Mutants of a nanobody designed against a glyoxylase-like hydrolase

The target was a glyoxylase-like metal-dependent hydrolase (beta-lactamase superfamily II) from Fibrobacteraceae.

Target sequence: MKIQGFVCNPFQENAYLVYDEANGEALLIDPGFYNEDEFLKADCFVKKNGLTVRRVLNTHLHLDHCMGNGWVLRKWNLEAEASENDLFLIQHADHQAQMFSLALEETLPLPKSFLKEGDLILVGNIQLKVIEVPGHSRGGLAFYEERENILFVGDTLFRGSYGRTDLPGGDTEKLFDSIRQKLLVLPDDTLVLCGHGPATTIGDEKLQFGLQS

Starting nanobody, numbered sequentially along the chain: AVQLQASGGGFVQPGGSLRLSCAASGFTSSRYAMGWFRQAPGKEREFVSAIFRNDIMTYYADSVKGRFTISRDNSKNTVYLQMNSLRAEDTATYYCARDKYPYGPGGSSPDDGDVWGQGTQVTVSS

This is the structural model for those sequences.
């Protein structure tokens, strides 16, 4: 399994392409493509490496993580999958664009397939377990790859920090419950790939997070 | 003892190629993120490239993308940096490091390295 990151949009959002190099099967997490140039970087990587993207996932439906959903639908004929509990966010993507001063010139496609706690996402030999992590958003999801111990955490957990909870659907108590009960119980060497900024490990966040209590 | 040994530096003309090696001893390098850094005279040490545990992910500084390739040979416990299309600004002492923190999109810091090799000099000049 290999992972290619792409930094997208003015918020420096991390999109992740996860692929099986043995068979060329891939999935894409949080395509935050702001414009055609950002989409083309990912599309060129896919083509150059002989990859086929089979599924597109959103950890949550804040605009910076999903504003590329239209590009992947038009160019790859793929509808993104997300939690139904975040559907209200993407339904009001124009409000998010105004709030964050982002240019959005299209109506984003709504997800039609929804992910829930314990669902398994299978693409080639890649297997991701869906973990519900509400708090930063109502329908926050993390995706856990158990064999390599890799966690795609969206904006729930960062190196030395955690997601904000003052946006619509945010809940501070739920965020800390998600982190402590769902994420900090994973193996210490679990690689955490964040929605923004550098990677971390569960072990390192456990120490820093516990010291702040 | 945990050690890293960098080698393969030398003198090369612009447009040329070099391959750097970082041999690890005292630990299994595939279980760690490994990185290359460089320092030109009078400048701060800067990030060049990293390879994550089990080669899951590679990352490159913008200044070297498309020209440099990081790789690992697990049978030799060695990390490589293939440097192509070399430029005068690539002249530096190159260091390999074991990193406690994996590097990700948006940057990397030399301060994240916990084990460092001795440097190997790369000089690009006509």
């Amino acid at each position: 399994m290999k992972i290619q990151g792409f930094v997208c949009n003015p918020f420096q959002e991390n999109a992740y392409l996860v692929y099986d190099e043995a068979n060329g099967e891939a999935l894409l997490i949080d395509p935050g493509f702001y414009n055609e140039d950002e989409f083309l970087k990912a599309d060129c990587f896919v083509k150059k490496n002989g990859l086929t993207v089979r599924r597109v996932l959103n950890t949550h439906l804040h605009l910076d993580h999903c504003m590329g959903n239209g590009w992947v639908l038009r160019k790859w004929n793929l509808e993104a999958e997300a939690s139904e509990n975040d559907l209200f966010l993407i339904q009001h993507a124009d409000h998010q664009a105004q709030m964050f001063s982002l240019a959005l010139e299209e109506t984003l496609p709504l997800p039609k397939s929804f992910l829930k706690e314990g669902d398994l996402i299978l693409v080639g030999n890649i297997q991701l377990k869906v973990i519900e992590v509400p708090g930063h958003s109502r329908g926050g999801l993390a995706f856990y790859e158990e064999r390599e111990n890799i966690l795609f955490v969206g904006d729930t957990l960062f190196r030395g920090s955690y997601g904000r909870t003052d946006l619509p659907g945010g809940d501070t108590e739920k965020l800390f419950d998600s982190i402590r009960q769902k994420l900090l119980v994973l193996p210490d060497d679990t690689l955490v790939l964040c929605g923004h900024g550098p990677a971390t490990t569960i072990g390192d966040e456990k120490l820093q997070f516990g010291l702040q209590s | 003892a945990v050690q890293l040994q960098a080698s393969g530096g030398g003198f090369v003309q612009p447009g040329g190629s070099l391959r750097l090696s970082c041999a690890a001893s005292g630990f299994t390098s595939s279980r760690y993120a490994m990185g290359w850094f460089r320092q030109a005279p009078g400048k701060e040490r800067e990030f060049v490239s990293a390879i994550f545990r089990n080669d899951i992910m590679t990352y490159y500084a913008d200044s070297v993308k498309g020209r440099f390739t990081i790789s690992r040979d697990n049978s030799k416990n060695t990390v490589y940096l293939q440097m192509n299309s070399l430029r005068a600004e690539d002249t530096a002492t190159y260091y390999c490091a074991r990193d406690k923190y994996p590097y990700g999109p948006g940057g990397s810091s030399p301060d994240d390295g916990d084990v460092w090799g001795q440097g190997t000099q790369v000089t690009v000049s006509s």

All structures and changes in binding were computed, and none was measured.

1. The binder was altered by I56R+S108E, and its predicted grip on the target was greatly loosened. In the parent, Ile56 of CDR2 had made a backbone-to-backbone hydrogen bond with target Ile3 and nestled against target Ile3, Glu148 and Ile150, while Ser108 of CDR3 had no lasting contact. The mutant could not be placed reliably. A charge in that largely nonpolar site was the likelier cause, although the pair did not separate the two effects.

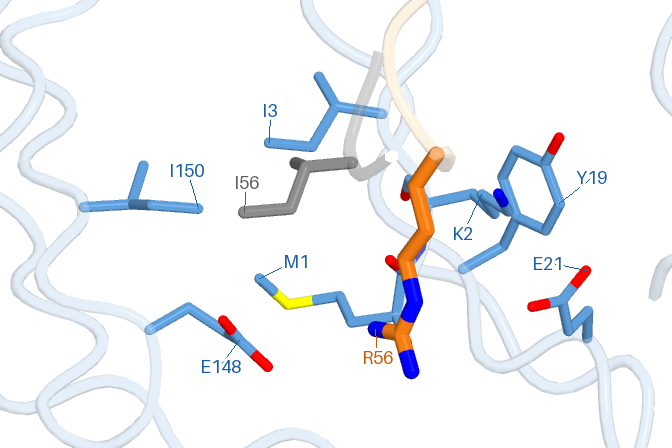
I56R laid onto the parent's pose, with the old side chain gray, the new one orange, and target residues including Ile3, Glu148 and Ile150 blue. These views use one predicted model apiece and draw its polar contacts as dashes; the text follows the consensus of the predictions, so the two can differ.

2. Following P105Y, the binder was predicted to bind less tightly. Pro105 of CDR3 had rested on target Val7 and Asn14, and with tyrosine no dependable binding geometry emerged. The loop may have needed proline's compact ring or its restraint on the backbone.

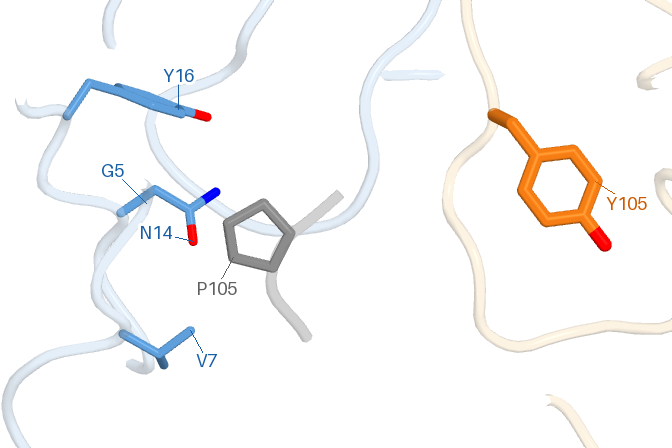
P105Y laid onto the parent's pose, with target Gly5, Val7, Asn14 and Tyr16.

3. The M57I mutant looked, in the prediction, like a worse binder than the parent. Met57 of CDR2 had leaned on target Ile3, whereas the mutant's position on the target was uncertain. Isoleucine is also hydrophobic, but it branches next to the backbone and perhaps could not follow the surface as flexible methionine had.

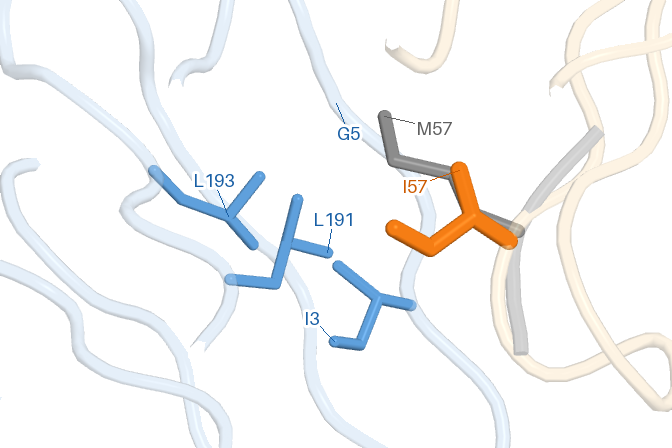
M57I with target Ile3, Gly5, Leu191 and Leu193.

4. The binder was altered by K100N+Y101K, and its modelled grip was thereby tightened. In CDR3, Lys100 had formed a salt bridge with target Asp204, and Tyr101 had lain against target Arg159 and Asp204. Asn100 had no steady partner and Lys101 only grazed those two residues, but neighboring Pro102 gained contact with target Thr200 and Thr201. Better seating of the loop may have outweighed the losses, though neither mutation could be credited alone. This mutant became the parent.

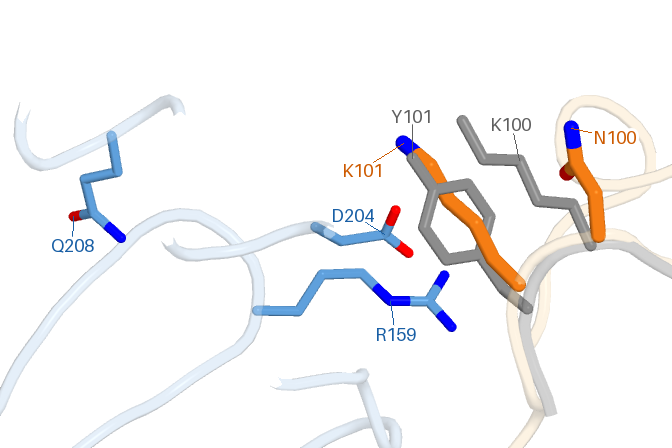
K100N+Y101K with target Arg159, Asp204 and Gln208.

5. Following R53W+P102Y, the binder was expected to bind far less tightly. Arg53 of CDR2 had hydrogen-bonded to the backbone of target Glu148 and Asn149. Pro102 of CDR3 had made a backbone hydrogen bond to target Arg159 and fitted among target Leu191, Ala199, Thr200 and Thr201. No convincing complex was obtained, and either bulky aromatic could have been responsible.

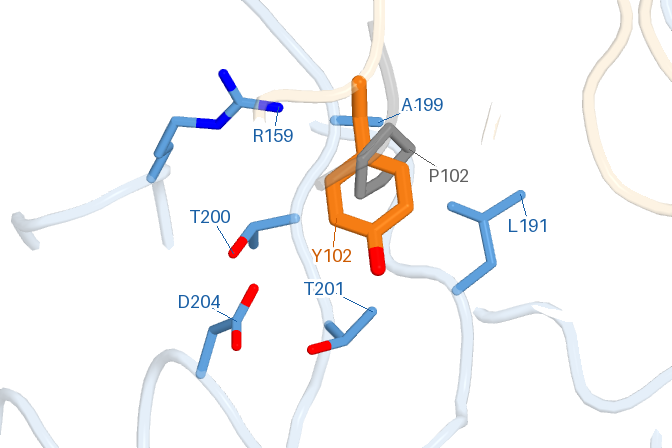
P102Y with target Arg159, Leu191, Ala199, Thr200, Thr201 and Asp204.

6. The I56V mutant looked, by computation, like a much worse binder than the parent. Besides its backbone bond to target Ile3, Ile56 had been in contact with target Met1, Glu148 and Ile150. Valine is only a methylene group smaller, yet it left the binder without a well-defined pose, suggesting that this site had to be closely filled.

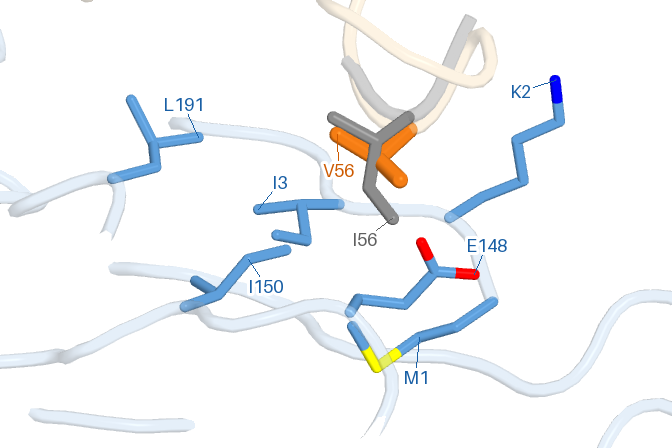
I56V with target Met1, Ile3, Glu148 and Ile150.

7. The binder was altered by I56L, which loosened its predicted grip. Leu56 kept the backbone bond to target Ile3 and the contacts with target Glu148 and Ile150, but lost that with target Met1. Because leucine matches isoleucine in volume, the position of the branch appeared to matter as well as size.

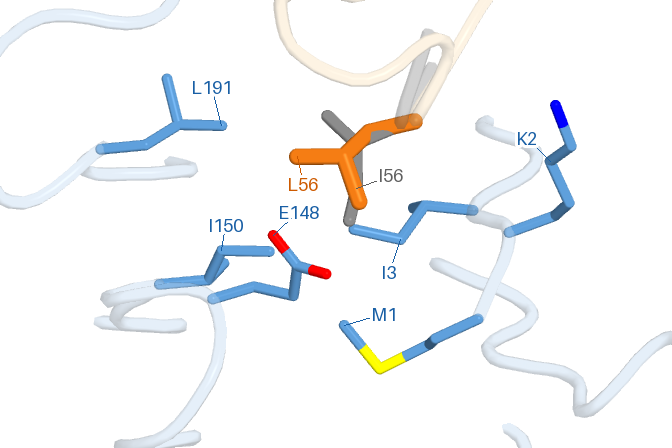
I56L with target Met1, Ile3, Glu148 and Ile150.

8. Following G104I, the binder was predicted to hold the target less tightly. Gly104 of CDR3 had only brushed target Gly197, Pro198 and Ala199. Isoleucine settled against the latter two, but the binder's Pro105 lost contact with target Asn14. The added packing seemingly did not repay the disturbance to the loop.

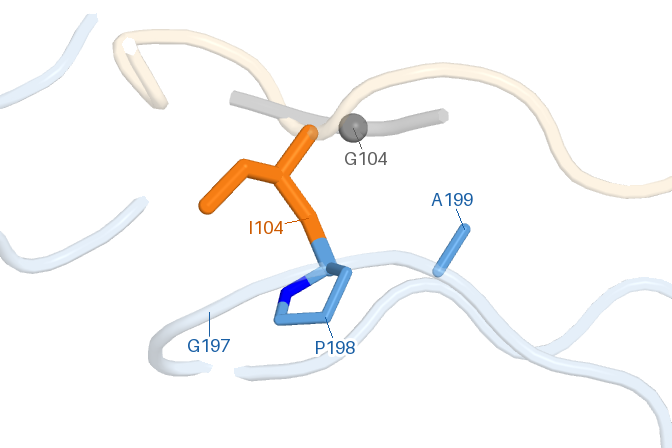
G104I with target Gly197, Pro198 and Ala199.

9. The I56R mutant looked, as modelled, like a far worse binder than the parent. Where isoleucine had fitted against target Met1, Glu148 and Ile150, arginine gave no trustworthy arrangement, this time without an accompanying S108E. Target Glu148 might have seemed a natural charge partner, but the site probably could not house so long and polar a side chain.

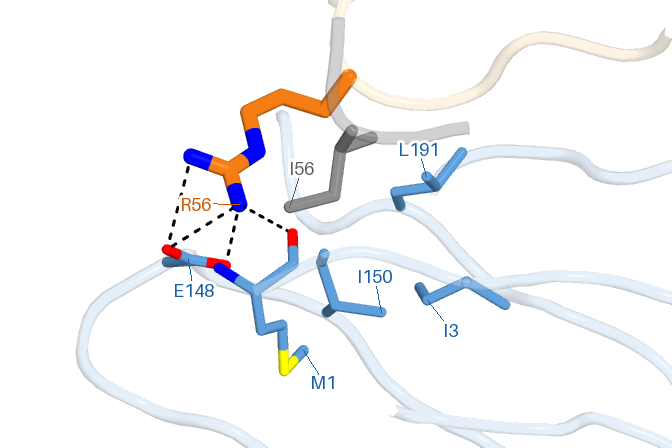
I56R with target Met1, Ile3, Glu148, Ile150 and Leu191.

10. The binder was altered by I56F, and its computed grip was greatly loosened. The mutant could not be positioned with confidence, so nothing could be seen to replace isoleucine's contacts with target Met1, Glu148 and Ile150. Hydrophobicity alone was evidently insufficient, and the rigid ring was probably too large.

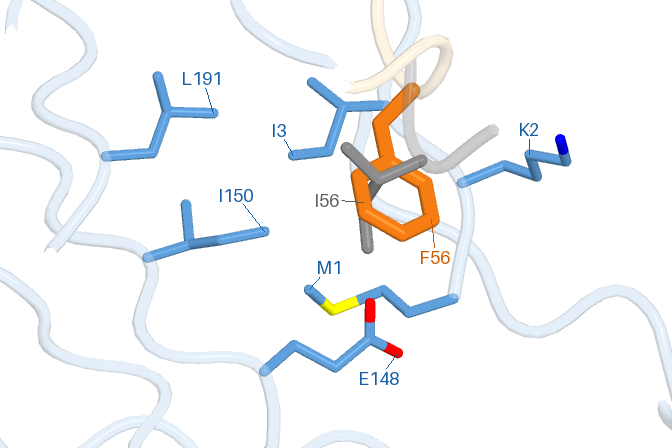
I56F with target Met1, Ile3, Glu148 and Ile150.

11. Following G104Y, the binder was expected to bind less tightly. Tyrosine lay against target Arg159 and Pro198, where glycine had scarcely reached the surface. However, the binder's Pro105 parted from target Asn14, and its Asp112 lost a salt bridge with target Arg159. The new contacts again appeared to be worth less than those they displaced.

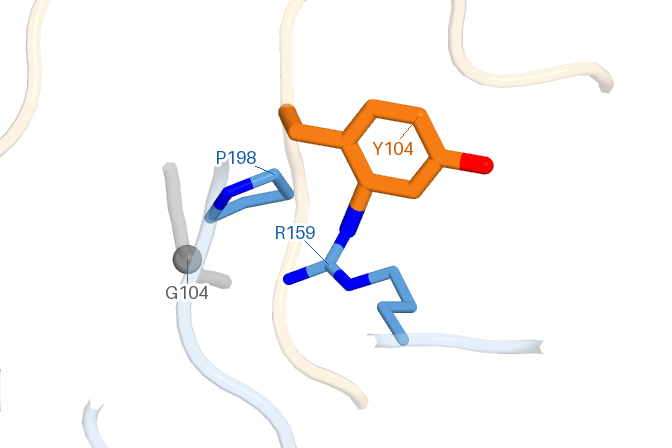
G104Y with target Arg159 and Pro198, the parent laid onto the mutant's pose.

12. The G104R mutant looked, in the prediction, like neither a better nor a worse binder than the parent. In place of glycine's glancing contacts, Arg104 formed a salt bridge with target Asp204. Meanwhile the binder's Pro102 came away from target Ala199 and Thr200, and its Pro105 from target Asn14. The charge pair may have just offset these losses, and the parent was retained.

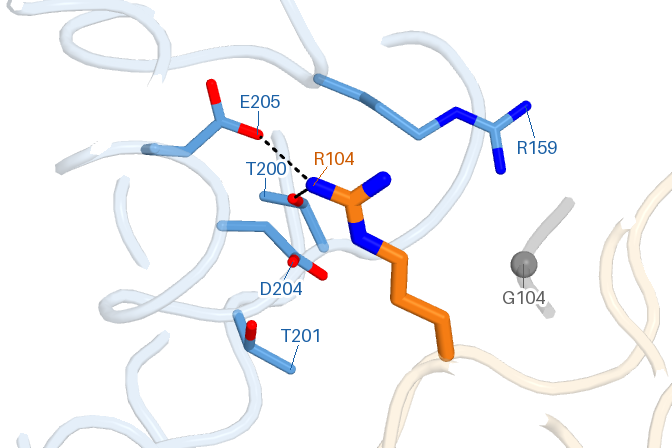
G104R with target Arg159, Thr200, Thr201, Asp204 and Glu205, the parent laid onto the mutant's pose.

13. The binder was altered by R53W, and its predicted grip was thereby much loosened. Arg53 had bonded to the backbone of target Glu148 and Asn149, and tryptophan yielded no credible complex even with the binder's Pro102 intact. An indole, with its single donor on a rigid ring, presumably could not reproduce arginine's reach and hydrogen bonding.

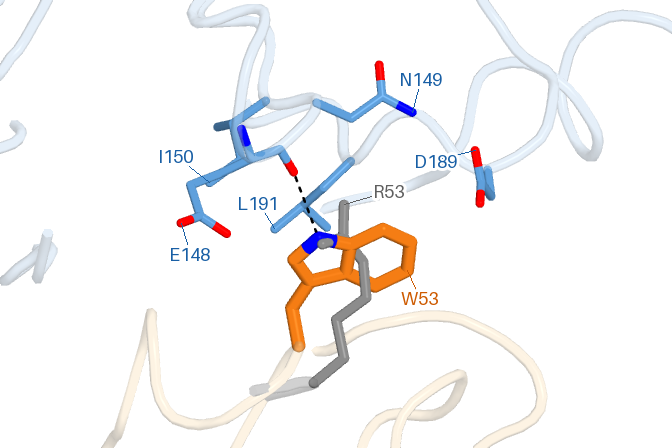
R53W with target Glu148, Asn149, Ile150, Asp189 and Leu191.

14. Following R53G+P102G, the binder was computed to bind far less tightly. The mutations removed both the side chain that had bonded to target Glu148 and Asn149 and the ring that had sat against target Leu191, Ala199, Thr200 and Thr201. The binding mode was left unresolved. Lost contacts and more flexible loops could both have contributed, and the cost could not be divided between the positions.

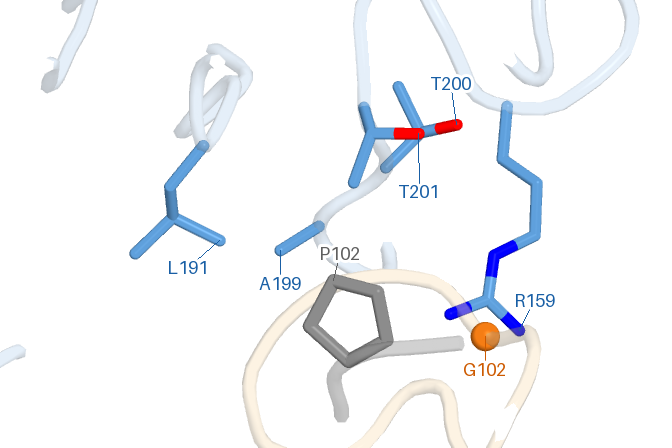
P102G laid onto the parent's pose, with target Arg159, Leu191, Ala199, Thr200 and Thr201.

15. The R53G+D112L mutant looked, as modelled, like a much worse binder than the parent. Glycine could not supply Arg53's bonds to target Glu148 and Asn149, nor could leucine supply the salt bridge from Asp112 of CDR3 to target Arg159. No reliable placement was found. The result agreed with a need for Arg53 but left the separate worth of Asp112 unknown.

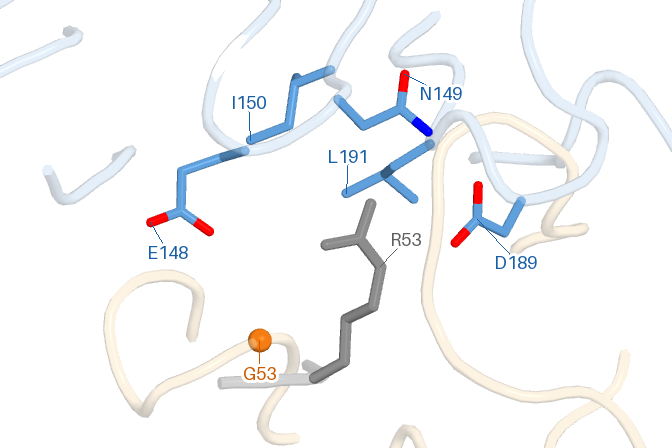
R53G laid onto the parent's pose, with target Glu148, Asn149, Ile150, Asp189 and Leu191.

16. The binder was altered by G113Y, and its predicted grip was greatly tightened. Neither glycine nor tyrosine at this CDR3 position made lasting contact with the target, but the pose shifted. The binder's Lys101 gained a salt bridge with target Asp204 and its Pro105 moved onto target Ala199 and Thr200, while its Pro102 left those two residues and target Leu191. Tyrosine may have acted by reshaping the loop, although the contacts did not show how. This mutant became the parent.

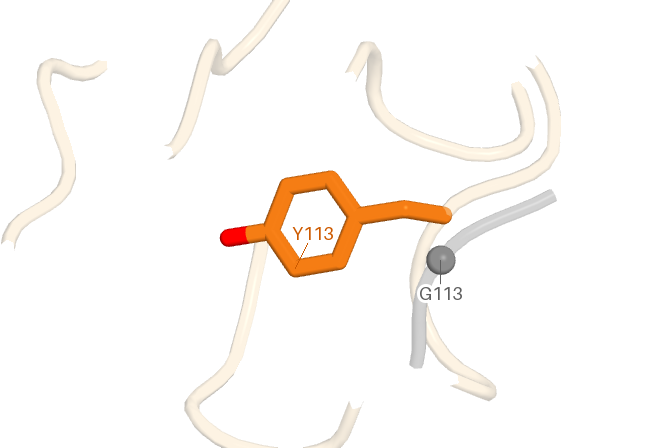
G113Y, with no target residue near enough to be drawn.

17. Following F52L, the binder was predicted to bind more tightly. Phe52 of CDR2 had touched target Leu191 and Ala199, whereas Leu52 touched only Leu191. Losing a contact did not explain the gain, though the smaller side chain may have fitted with less crowding. The mutation was kept.

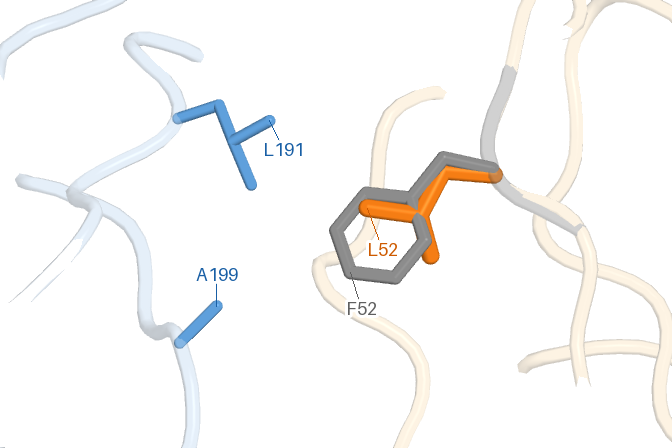
F52L with target Leu191 and Ala199.

The best design overall carried F52L+K100N+Y101K+G113Y. It was predicted to bind far better than the starting nanobody, and its interface was modelled with confidence.

Final sequence: AVQLQASGGGFVQPGGSLRLSCAASGFTSSRYAMGWFRQAPGKEREFVSAILRNDIMTYYADSVKGRFTISRDNSKNTVYLQMNSLRAEDTATYYCARDNKPYGPGGSSPDDYDVWGQGTQVTVSS

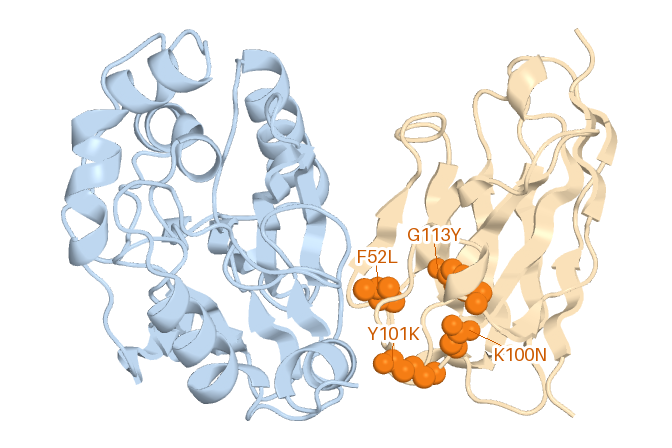
The final complex, with the target pale blue, the binder pale orange and the side chains that differed from the start as orange spheres.

In CDR2, the predictions favored a close fit anchored by hydrogen bonds to the target's backbone. The binder's Ile56 paired its main chain with target Ile3 and fitted against target Met1, Ile3 and Ile150. Every replacement tried there fared worse, leucine least so. Arginine was preferred at binder position 53, bonding to the backbone of target Glu148 and Asn149, while the backbone of the binder's Asp55 bonded to target Lys2. Flexible methionine suited binder position 57, against target Ile3, Tyr16 and Leu193, and leucine suited position 52, against target Leu191.

In CDR3, the predictions favored a well-seated loop with complementary charges. Lys101, introduced together with Asn100, faced target Asp204, and Asp112 faced target Arg159, which also bonded to the backbone of the binder's Gly106. Proline at binder position 105 rested on target Ala199, Thr200 and Thr201, and tyrosine at 113 helped without any steady contact of its own. The changes to avoid in the binder, on these predictions, were resizing or charging residue 56, removing Arg53, placing isoleucine at 57 or tyrosine at 105, and adding hydrophobic or aromatic bulk at 104 at the expense of neighboring contacts.